Side-chain preferences of a nanobody modelled against a bacterial nucleotidyl transferase domain

A phenylalanine projects from a helix of the target, a bacterial polymerase nucleotidyl transferase domain-containing protein. Other aromatic rings surround it, and charged residues follow further along the helix. The binder is a 119-residue nanobody. Every structure and outcome described here comes from computation, and none from an experiment.

Target sequence: MVVHESIELKKREIEELCRAHSVRRLDLFGSAVSDRFDLRSSDVDVLVEFDAGPGFDYFGTYFDLKEGLERVLGRPVDLVSVTSIRNPFFKQQVLETRELLYAA

Starting nanobody sequence: QVQLQESGGGLVQAGGSLRLSCAASGYTISSYPHGWYRQAPGKEREFVAAIFSGDMTYYADSVKGRFTISRDNAKNTVYLQMNSLKPEDTAVYYCAAYYSRYLRSSRYWGQGTQVTVSS

Numbering runs sequentially along each chain and follows no antibody scheme. In the starting model, binder Pro33 (CDR1), Phe52 (CDR2) and Tyr98 (CDR3) meet that phenylalanine, target Phe59, and its neighbour Phe63, while CDR3 extends to target Glu67, Glu70 and the loop beyond. Each trial applies mutations to the best nanobody so far, called the reference, and is compared with it.

In trial 1, predicted affinity after p.Gly35Phe stands far below that of the reference. Binder Gly35, in CDR1, only grazes target Phe59, and the variant cannot be placed reliably on the target. Glycine has no side chain, so a plausible inference is that this position lacks room for a ring.

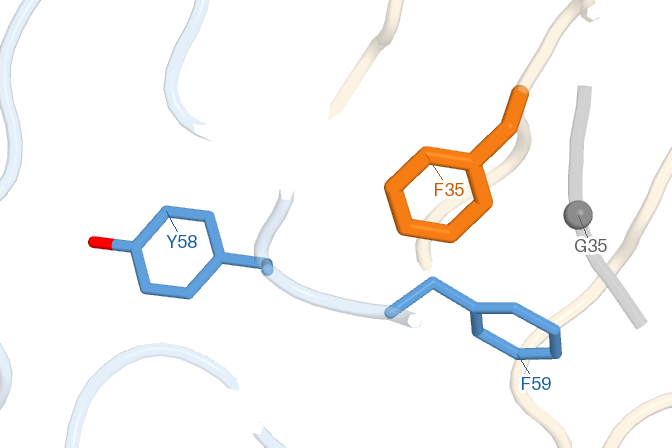
The site of p.Gly35Phe, with the old residue in gray, the new side chain in orange, and target Tyr58 and Phe59 in blue. The close-ups each come from a single predicted structure, whose polar contacts are dashed; only those that persist from model to model count as bonds in the text.

In trial 2, p.Gly35Tyr + p.Tyr98Phe + p.Arg101Asn is likely to be highly detrimental to binding. In the reference, binder Tyr98 rests against target Phe59 and Phe63, and binder Arg101 brushes target Glu70. The variant yields no dependable complex. Another ring at position 35 could account for the loss, although the three mutations are not separated.

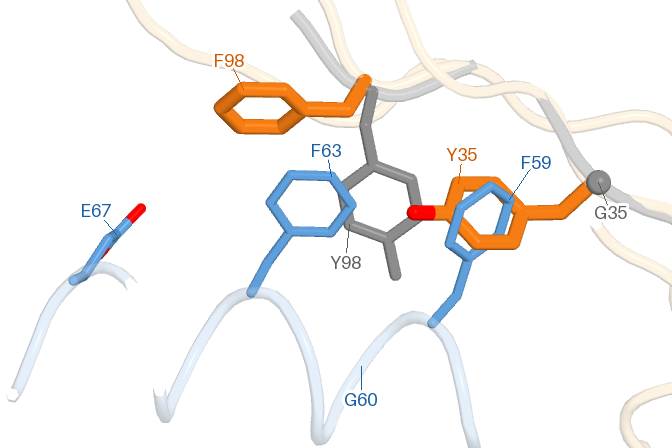
The p.Gly35Tyr and p.Tyr98Phe mutations overlaid on the reference pose, with target Phe59, Gly60, Phe63 and Glu67.

Applied in trial 3, p.Tyr102Arg + p.Leu103Tyr is predicted to weaken binding. Binder Tyr102 lies against target Glu70, Gly74, Arg75 and Pro76, hydrogen bonding to the backbone of Gly74 and Arg75. Binder Leu103 contacts target Glu70 and Arg71 and bonds to Glu70 through its backbone. The variant's placement is uncertain, so disruption of this CDR3 fit is only an inference.

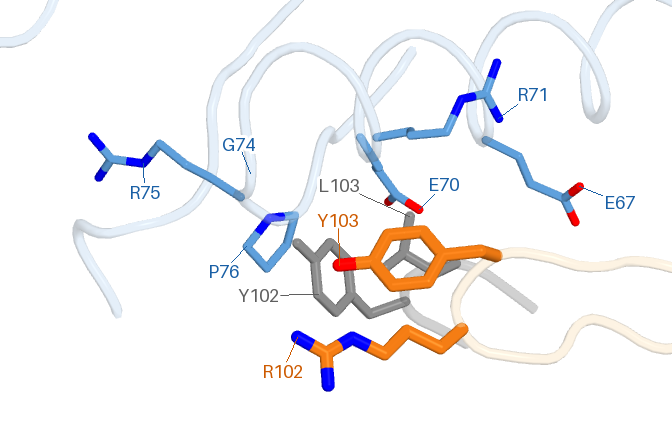
The p.Tyr102Arg and p.Leu103Tyr mutations beside target Glu70, Arg71, Gly74, Arg75 and Pro76.

After p.Tyr58Phe + p.Ser105Phe in trial 4, computed affinity falls far below that of the reference. Binder Tyr58, in CDR2, contacts the target's own Tyr58 and Thr83, while binder Ser105, in CDR3, hydrogen bonds to target Glu67 through side chain and backbone. No reliable arrangement emerges for the variant. Both mutations remove a hydroxyl, and setting a bulky nonpolar ring beside a carboxylate may be especially costly.

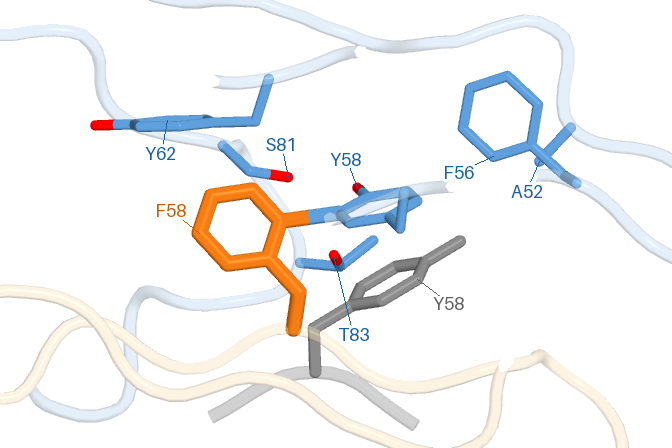
The p.Tyr58Phe mutation among target residues including Phe56, Tyr58, Tyr62 and Thr83.

In trial 5, p.His34Met + p.Ser105Thr is likely to benefit binding, and the variant becomes the reference. Binder residue 34, in CDR1, scarcely reaches target Phe59 in either form. Binder Thr105 keeps the side-chain hydrogen bond to target Glu67, loses the backbone one, and adds packing against target Phe63. Threonine's hydroxyl and methyl plausibly suit this boundary between acidic and aromatic surfaces, though neither mutation is tested alone.

Elsewhere, binder Tyr37 gains a hydrogen bond to the backbone of target Gly60, binder Phe47 meets target Asp57, and the Tyr58 residues of the two chains form a hydrogen bond. Binder Ala50 loses contact with target Tyr58.

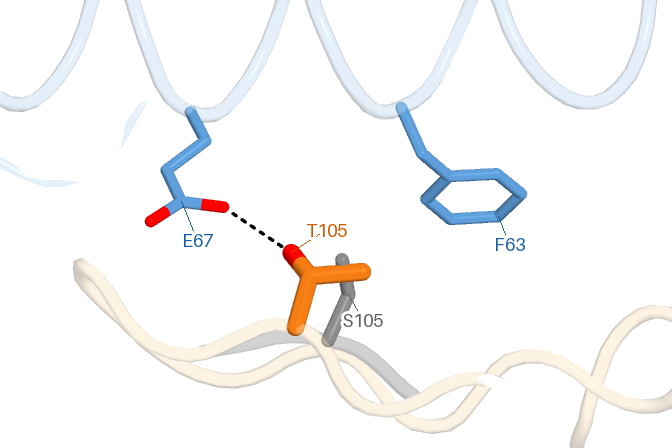
The p.Ser105Thr mutation with target Phe63 and Glu67.

Applied to this binder in trial 6, p.Ser100Leu + p.Arg101Phe + p.Arg107Gly is predicted to impair binding severely. Binder Ser100 sits against target Phe63, whereas the two arginines make only glancing contacts, Arg101 with target Glu70 and Arg107 with target Asp57 and Gly60. The variant has no trustworthy pose. Removing positive charge opposite an acidic surface may contribute, as may crowding at position 100.

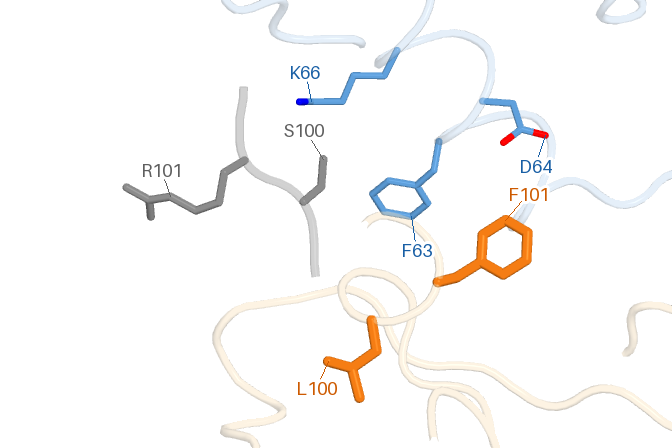
The p.Ser100Leu and p.Arg101Phe mutations overlaid on the reference pose, with target Phe63, Asp64 and Lys66.

In trial 7, modelled affinity after p.Ser100Phe + p.Arg101His + p.Leu103Gly stands far below that of the reference. A ring replaces the small serine beside target Phe63, histidine replaces the arginine near target Glu70, and the leucine side chain covering target Glu70 and Arg71 disappears. Crowding, lost packing and a looser CDR3 are all possible causes, but there is no dependable structure to distinguish them.

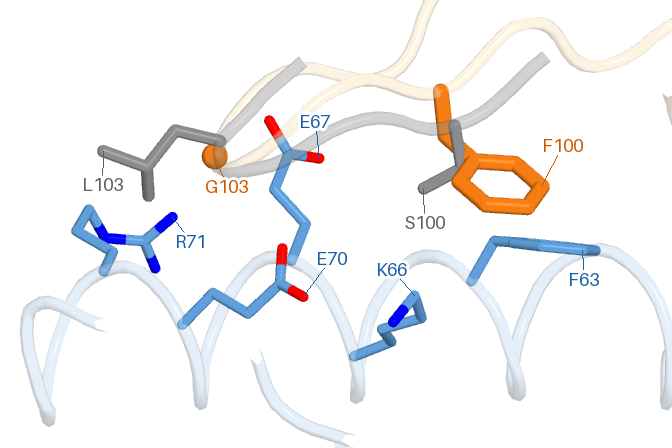
The p.Ser100Phe and p.Leu103Gly mutations with target Phe63, Lys66, Glu67, Glu70 and Arg71.

In trial 8, p.Gly35Asp + p.Gly54Asp is likely to be very damaging to binding. Binder Gly35 lightly touches target Phe59, as Gly54 in CDR2 does target Arg86. The variant cannot be positioned with confidence. Its outcome is consistent with a need for glycine at position 35, where aspartate would bring both bulk and charge near a nonpolar ring, but position 54 may share responsibility.

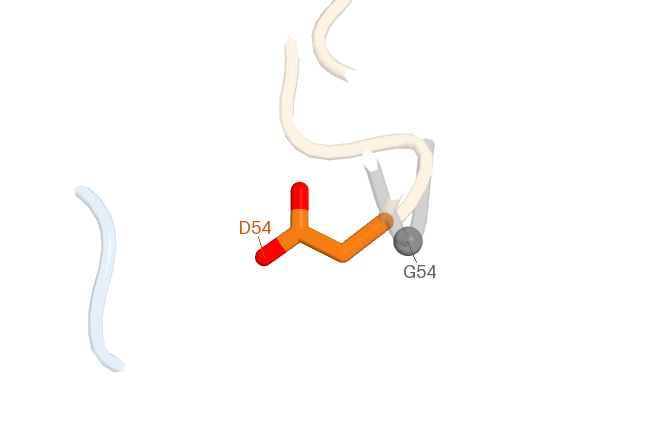
The p.Gly54Asp mutation overlaid on the reference pose, with no target residue near enough to be drawn.

Applied in trial 9, p.Met56Phe is predicted to strengthen binding, and it is carried forward. In CDR2, binder Met56 contacts target Ser84, whereas the phenylalanine also reaches target Tyr58 and Thr83. A flat, rigid ring probably covers this edge of the site better than a flexible chain. Binder Thr105 regains the backbone bond to target Glu67, although binder Tyr58 loses hydrogen bonds to target Tyr58 and Ser84.

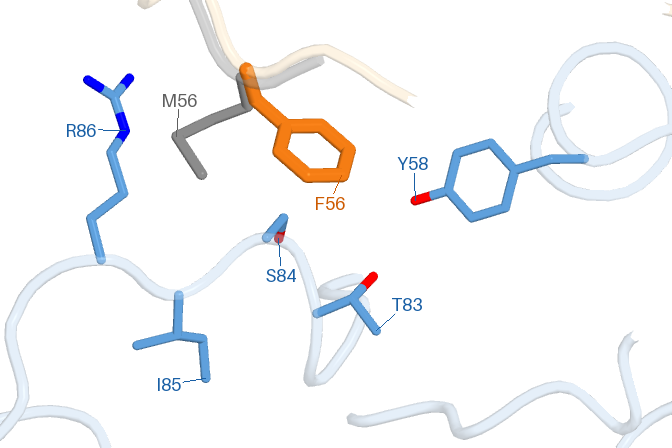
The p.Met56Phe mutation with target Tyr58, Thr83, Ser84, Ile85 and Arg86.

After p.Ser31Thr + p.Pro33Gly in trial 10, expected affinity lies below that of the reference. Binder residue 31 makes no persistent contact in either form. Binder Pro33 fits against target Phe59 and Phe63, while glycine retains only a marginal contact with Phe59. The missing ring may explain the decline in this background, though an indirect effect of Thr31 on CDR1 cannot be excluded.

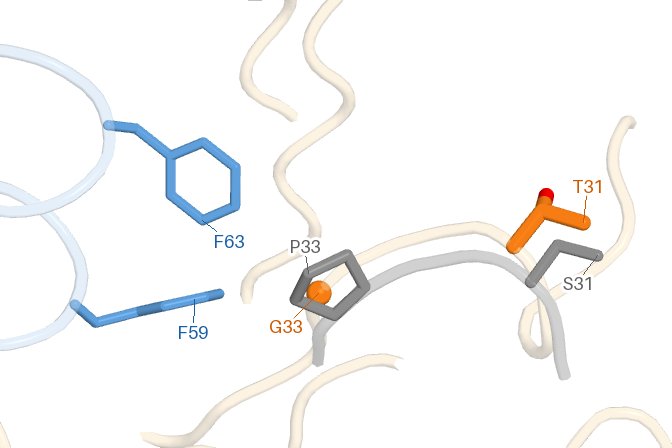
The p.Ser31Thr and p.Pro33Gly mutations with target Phe59 and Phe63.

In trial 11, p.Ala50Leu is likely, relative to the reference, to be strongly detrimental to binding. Binder Ala50, in CDR2, contacts target Phe59, and leucine extends this to target Tyr58. However, binder Phe52 loses its own packing against that tyrosine, and binder Thr105 loses its backbone bond to target Glu67. The larger side chain appears to gain its contact at the expense of the surrounding fit.

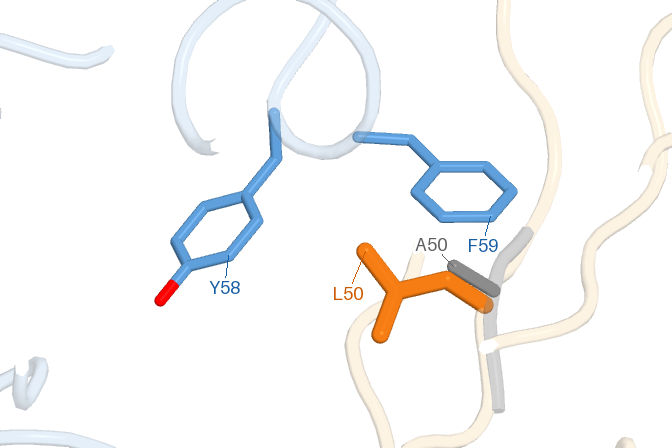
The p.Ala50Leu mutation with target Tyr58 and Phe59.

Applied alone in trial 12, p.Arg107Gly is predicted to weaken binding greatly. In the current reference, binder Arg107 in CDR3 forms a salt bridge with target Asp64. Glycine cannot supply that pairing, and the variant has no well-defined placement. The loss belongs to this single mutation and probably reflects the missing charge, perhaps together with greater backbone freedom.

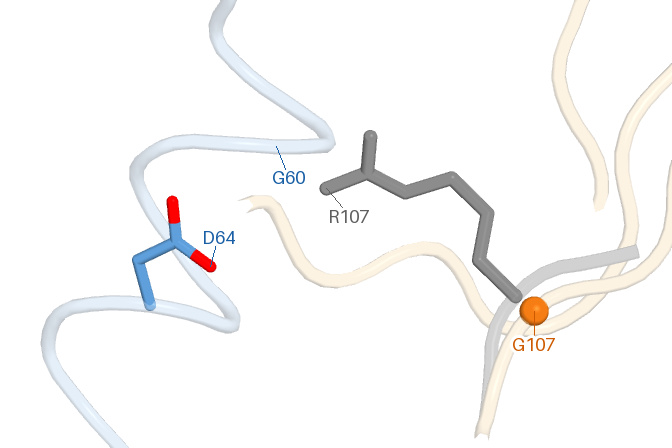
The p.Arg107Gly mutation with target Gly60 and Asp64.

In trial 13, predicted affinity after p.Leu103Gln stands about level with that of the reference, which is retained. Like leucine, binder Gln103 lies against target Glu70 and Arg71. It adds hydrogen bonds to Arg71 and to the Glu70 backbone, while binder Thr105 loses its backbone bond to target Glu67. New polar contacts may bring little net gain because they replace bonds to water.

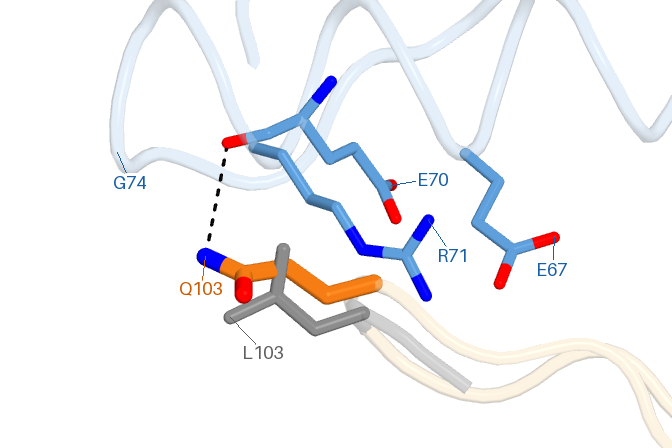
The p.Leu103Gln mutation with target Glu67, Glu70, Arg71 and Gly74.

In trial 14, p.Pro33Gly + p.Met34His + p.Gly54Gln is likely to be beneficial for binding, and the variant becomes the reference. Binder Gly33 gives up proline's packing and, like the restored His34, merely skims target Phe59. Binder Gln54 has no steady contact, whereas Gly54 in the preceding reference bonds through its backbone to target Arg86. Binder Ser100 gains contact with target Lys66, and binder Tyr98 loses contact with target Gly60. These contacts do not explain the improvement, but comparison with trial 10 suggests that the effect of Gly33 depends on, or is outweighed by, the accompanying mutations.

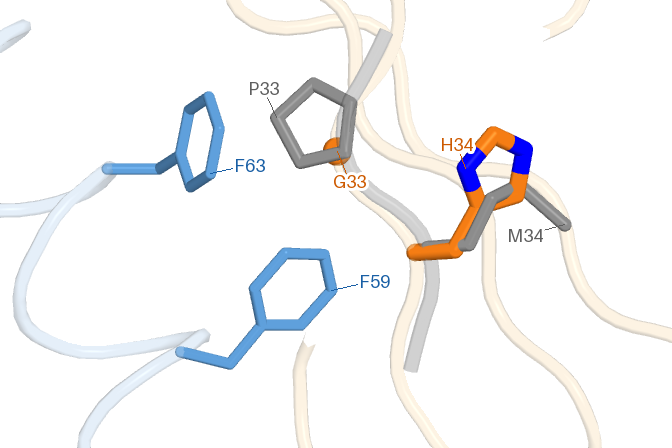
The p.Pro33Gly and p.Met34His mutations with target Phe59 and Phe63.

Applied to this binder in trial 15, p.Tyr58Val + p.Thr105Ser is predicted to be detrimental to binding. Binder Val58 still meets target Tyr58, though with a smaller side chain. Binder Ser105 keeps the hydrogen bond to target Glu67 but no longer reaches target Phe63, and binder Ser100 parts from target Lys66. The result agrees with a useful role for threonine's methyl without isolating it.

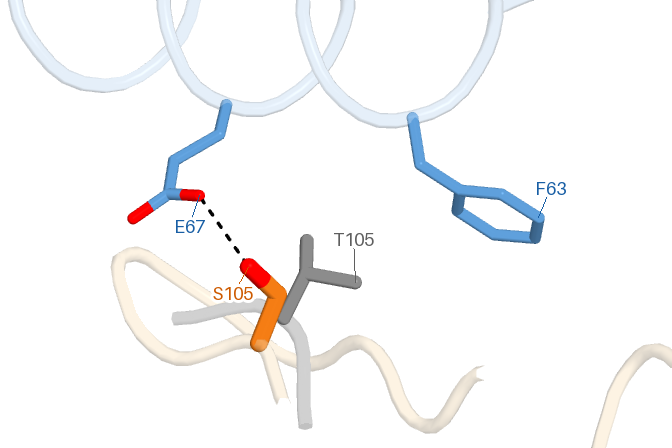
The p.Thr105Ser mutation with target Phe63 and Glu67.

After p.Tyr58Ile + p.Tyr98Phe + p.Arg107Tyr in trial 16, computed affinity stands far below that of the reference. The mutations remove the ring facing target Tyr58, the hydroxyl of the tyrosine on target Phe59 and Phe63, and the charge paired with target Asp64. The new contacts cannot be modelled reliably. Given trial 12, losing the arginine could be sufficient cause.

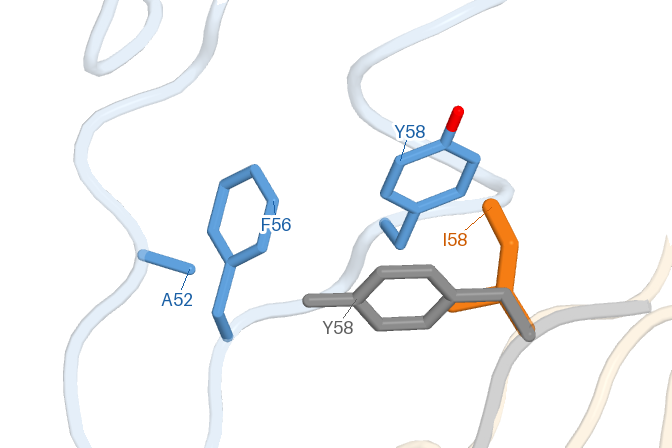
The p.Tyr58Ile mutation overlaid on the reference pose, with target Ala52, Phe56 and Tyr58.

In trial 17, p.Tyr98Leu + p.Leu103Tyr is likely to reduce binding sharply. Binder Leu98 still contacts target Phe59 and Phe63. Binder Tyr103 loses the backbone bonds to target Glu70 and Arg71 and lies against Glu70, Gly74, Arg75 and Pro76, the surface used by binder Tyr102. That neighbour loses its packing against target Glu70 and its bond to the Gly74 backbone, and binder Ser100 leaves target Lys66. The adjacent tyrosines may compete for one site, although losing the ring at position 98 may also matter.

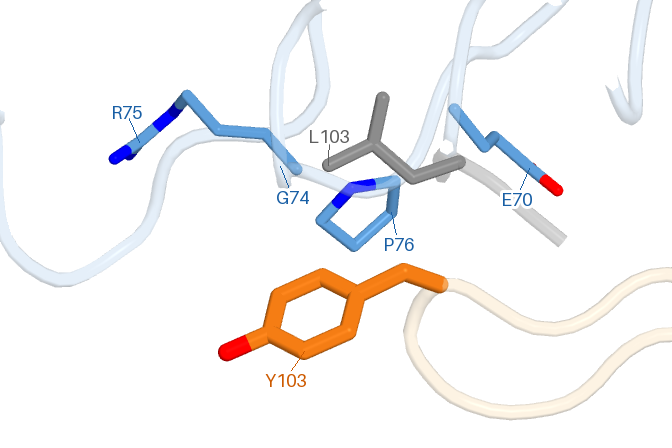
The p.Leu103Tyr mutation, with the reference binder overlaid on the new pose, beside target Glu70, Gly74, Arg75 and Pro76.

Applied in trial 18, p.His34Asp is predicted to weaken binding. Binder residue 34 makes only slight contact with target Phe59 before and after, so the contacts offer no explanation. A negative charge might disturb CDR1 or be repelled by the acidic target surface.

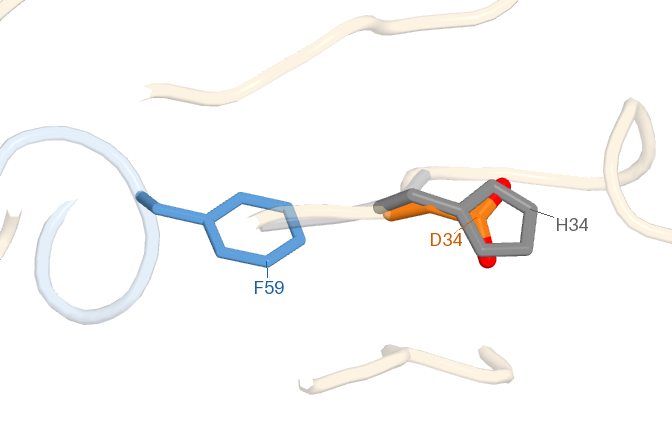
The p.His34Asp mutation with target Phe59.

The best design of the series is that of trial 14, with predicted binding far better than that of the starting nanobody. It differs from the start by p.Pro33Gly + p.Gly54Gln + p.Met56Phe + p.Ser105Thr, and its interface is modelled with confidence.

Final nanobody sequence: QVQLQESGGGLVQAGGSLRLSCAASGYTISSYGHGWYRQAPGKEREFVAAIFSQDFTYYADSVKGRFTISRDNAKNTVYLQMNSLKPEDTAVYYCAAYYSRYLRTSRYWGQGTQVTVSS

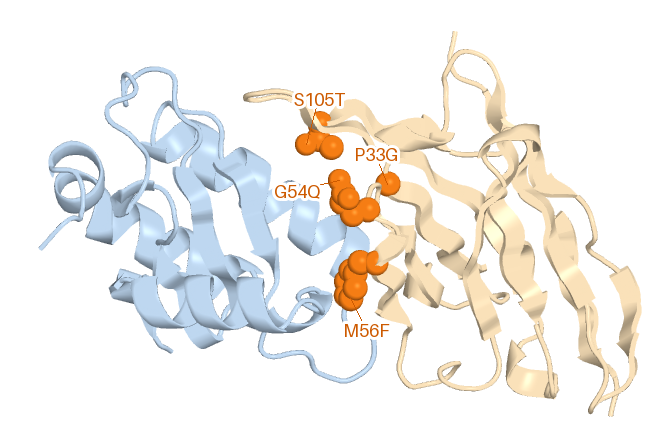
The whole final complex, with the target in pale blue, the binder in pale orange, and side chains that differ from the start as orange spheres.

The predictions favor a binder that covers target Tyr58, Phe59, Tyr62 and Phe63 with aromatic side chains. Binder Phe47, Phe52, Tyr58 and Tyr98 provide that cover, and binder Tyr37 adds hydrogen bonds to target Asp57 and the Gly60 backbone. Phenylalanine at binder position 56, which spans target Tyr58, Thr83 and Ser84, is the only gain traced to a single mutation. Among these rings, binder positions 35 and 50 are best kept as glycine and alanine.

Along the charged part of the site, the models favor binder Arg107 opposite target Asp64, binder Thr105 between target Phe63 and Glu67, and binder Tyr102 against the target loop from Gly74 to Pro76, with a small serine at binder position 100. Of these, only the arginine is tested alone. Binder position 103 accepts leucine or glutamine, and the separate contributions of Gly33 and Gln54 remain unresolved. The predictions argue against bulk at binder positions 35 and 50, aspartate at 34 and removal of Arg107, and, less certainly, against large residues at 100 or 105 and tyrosine at 103.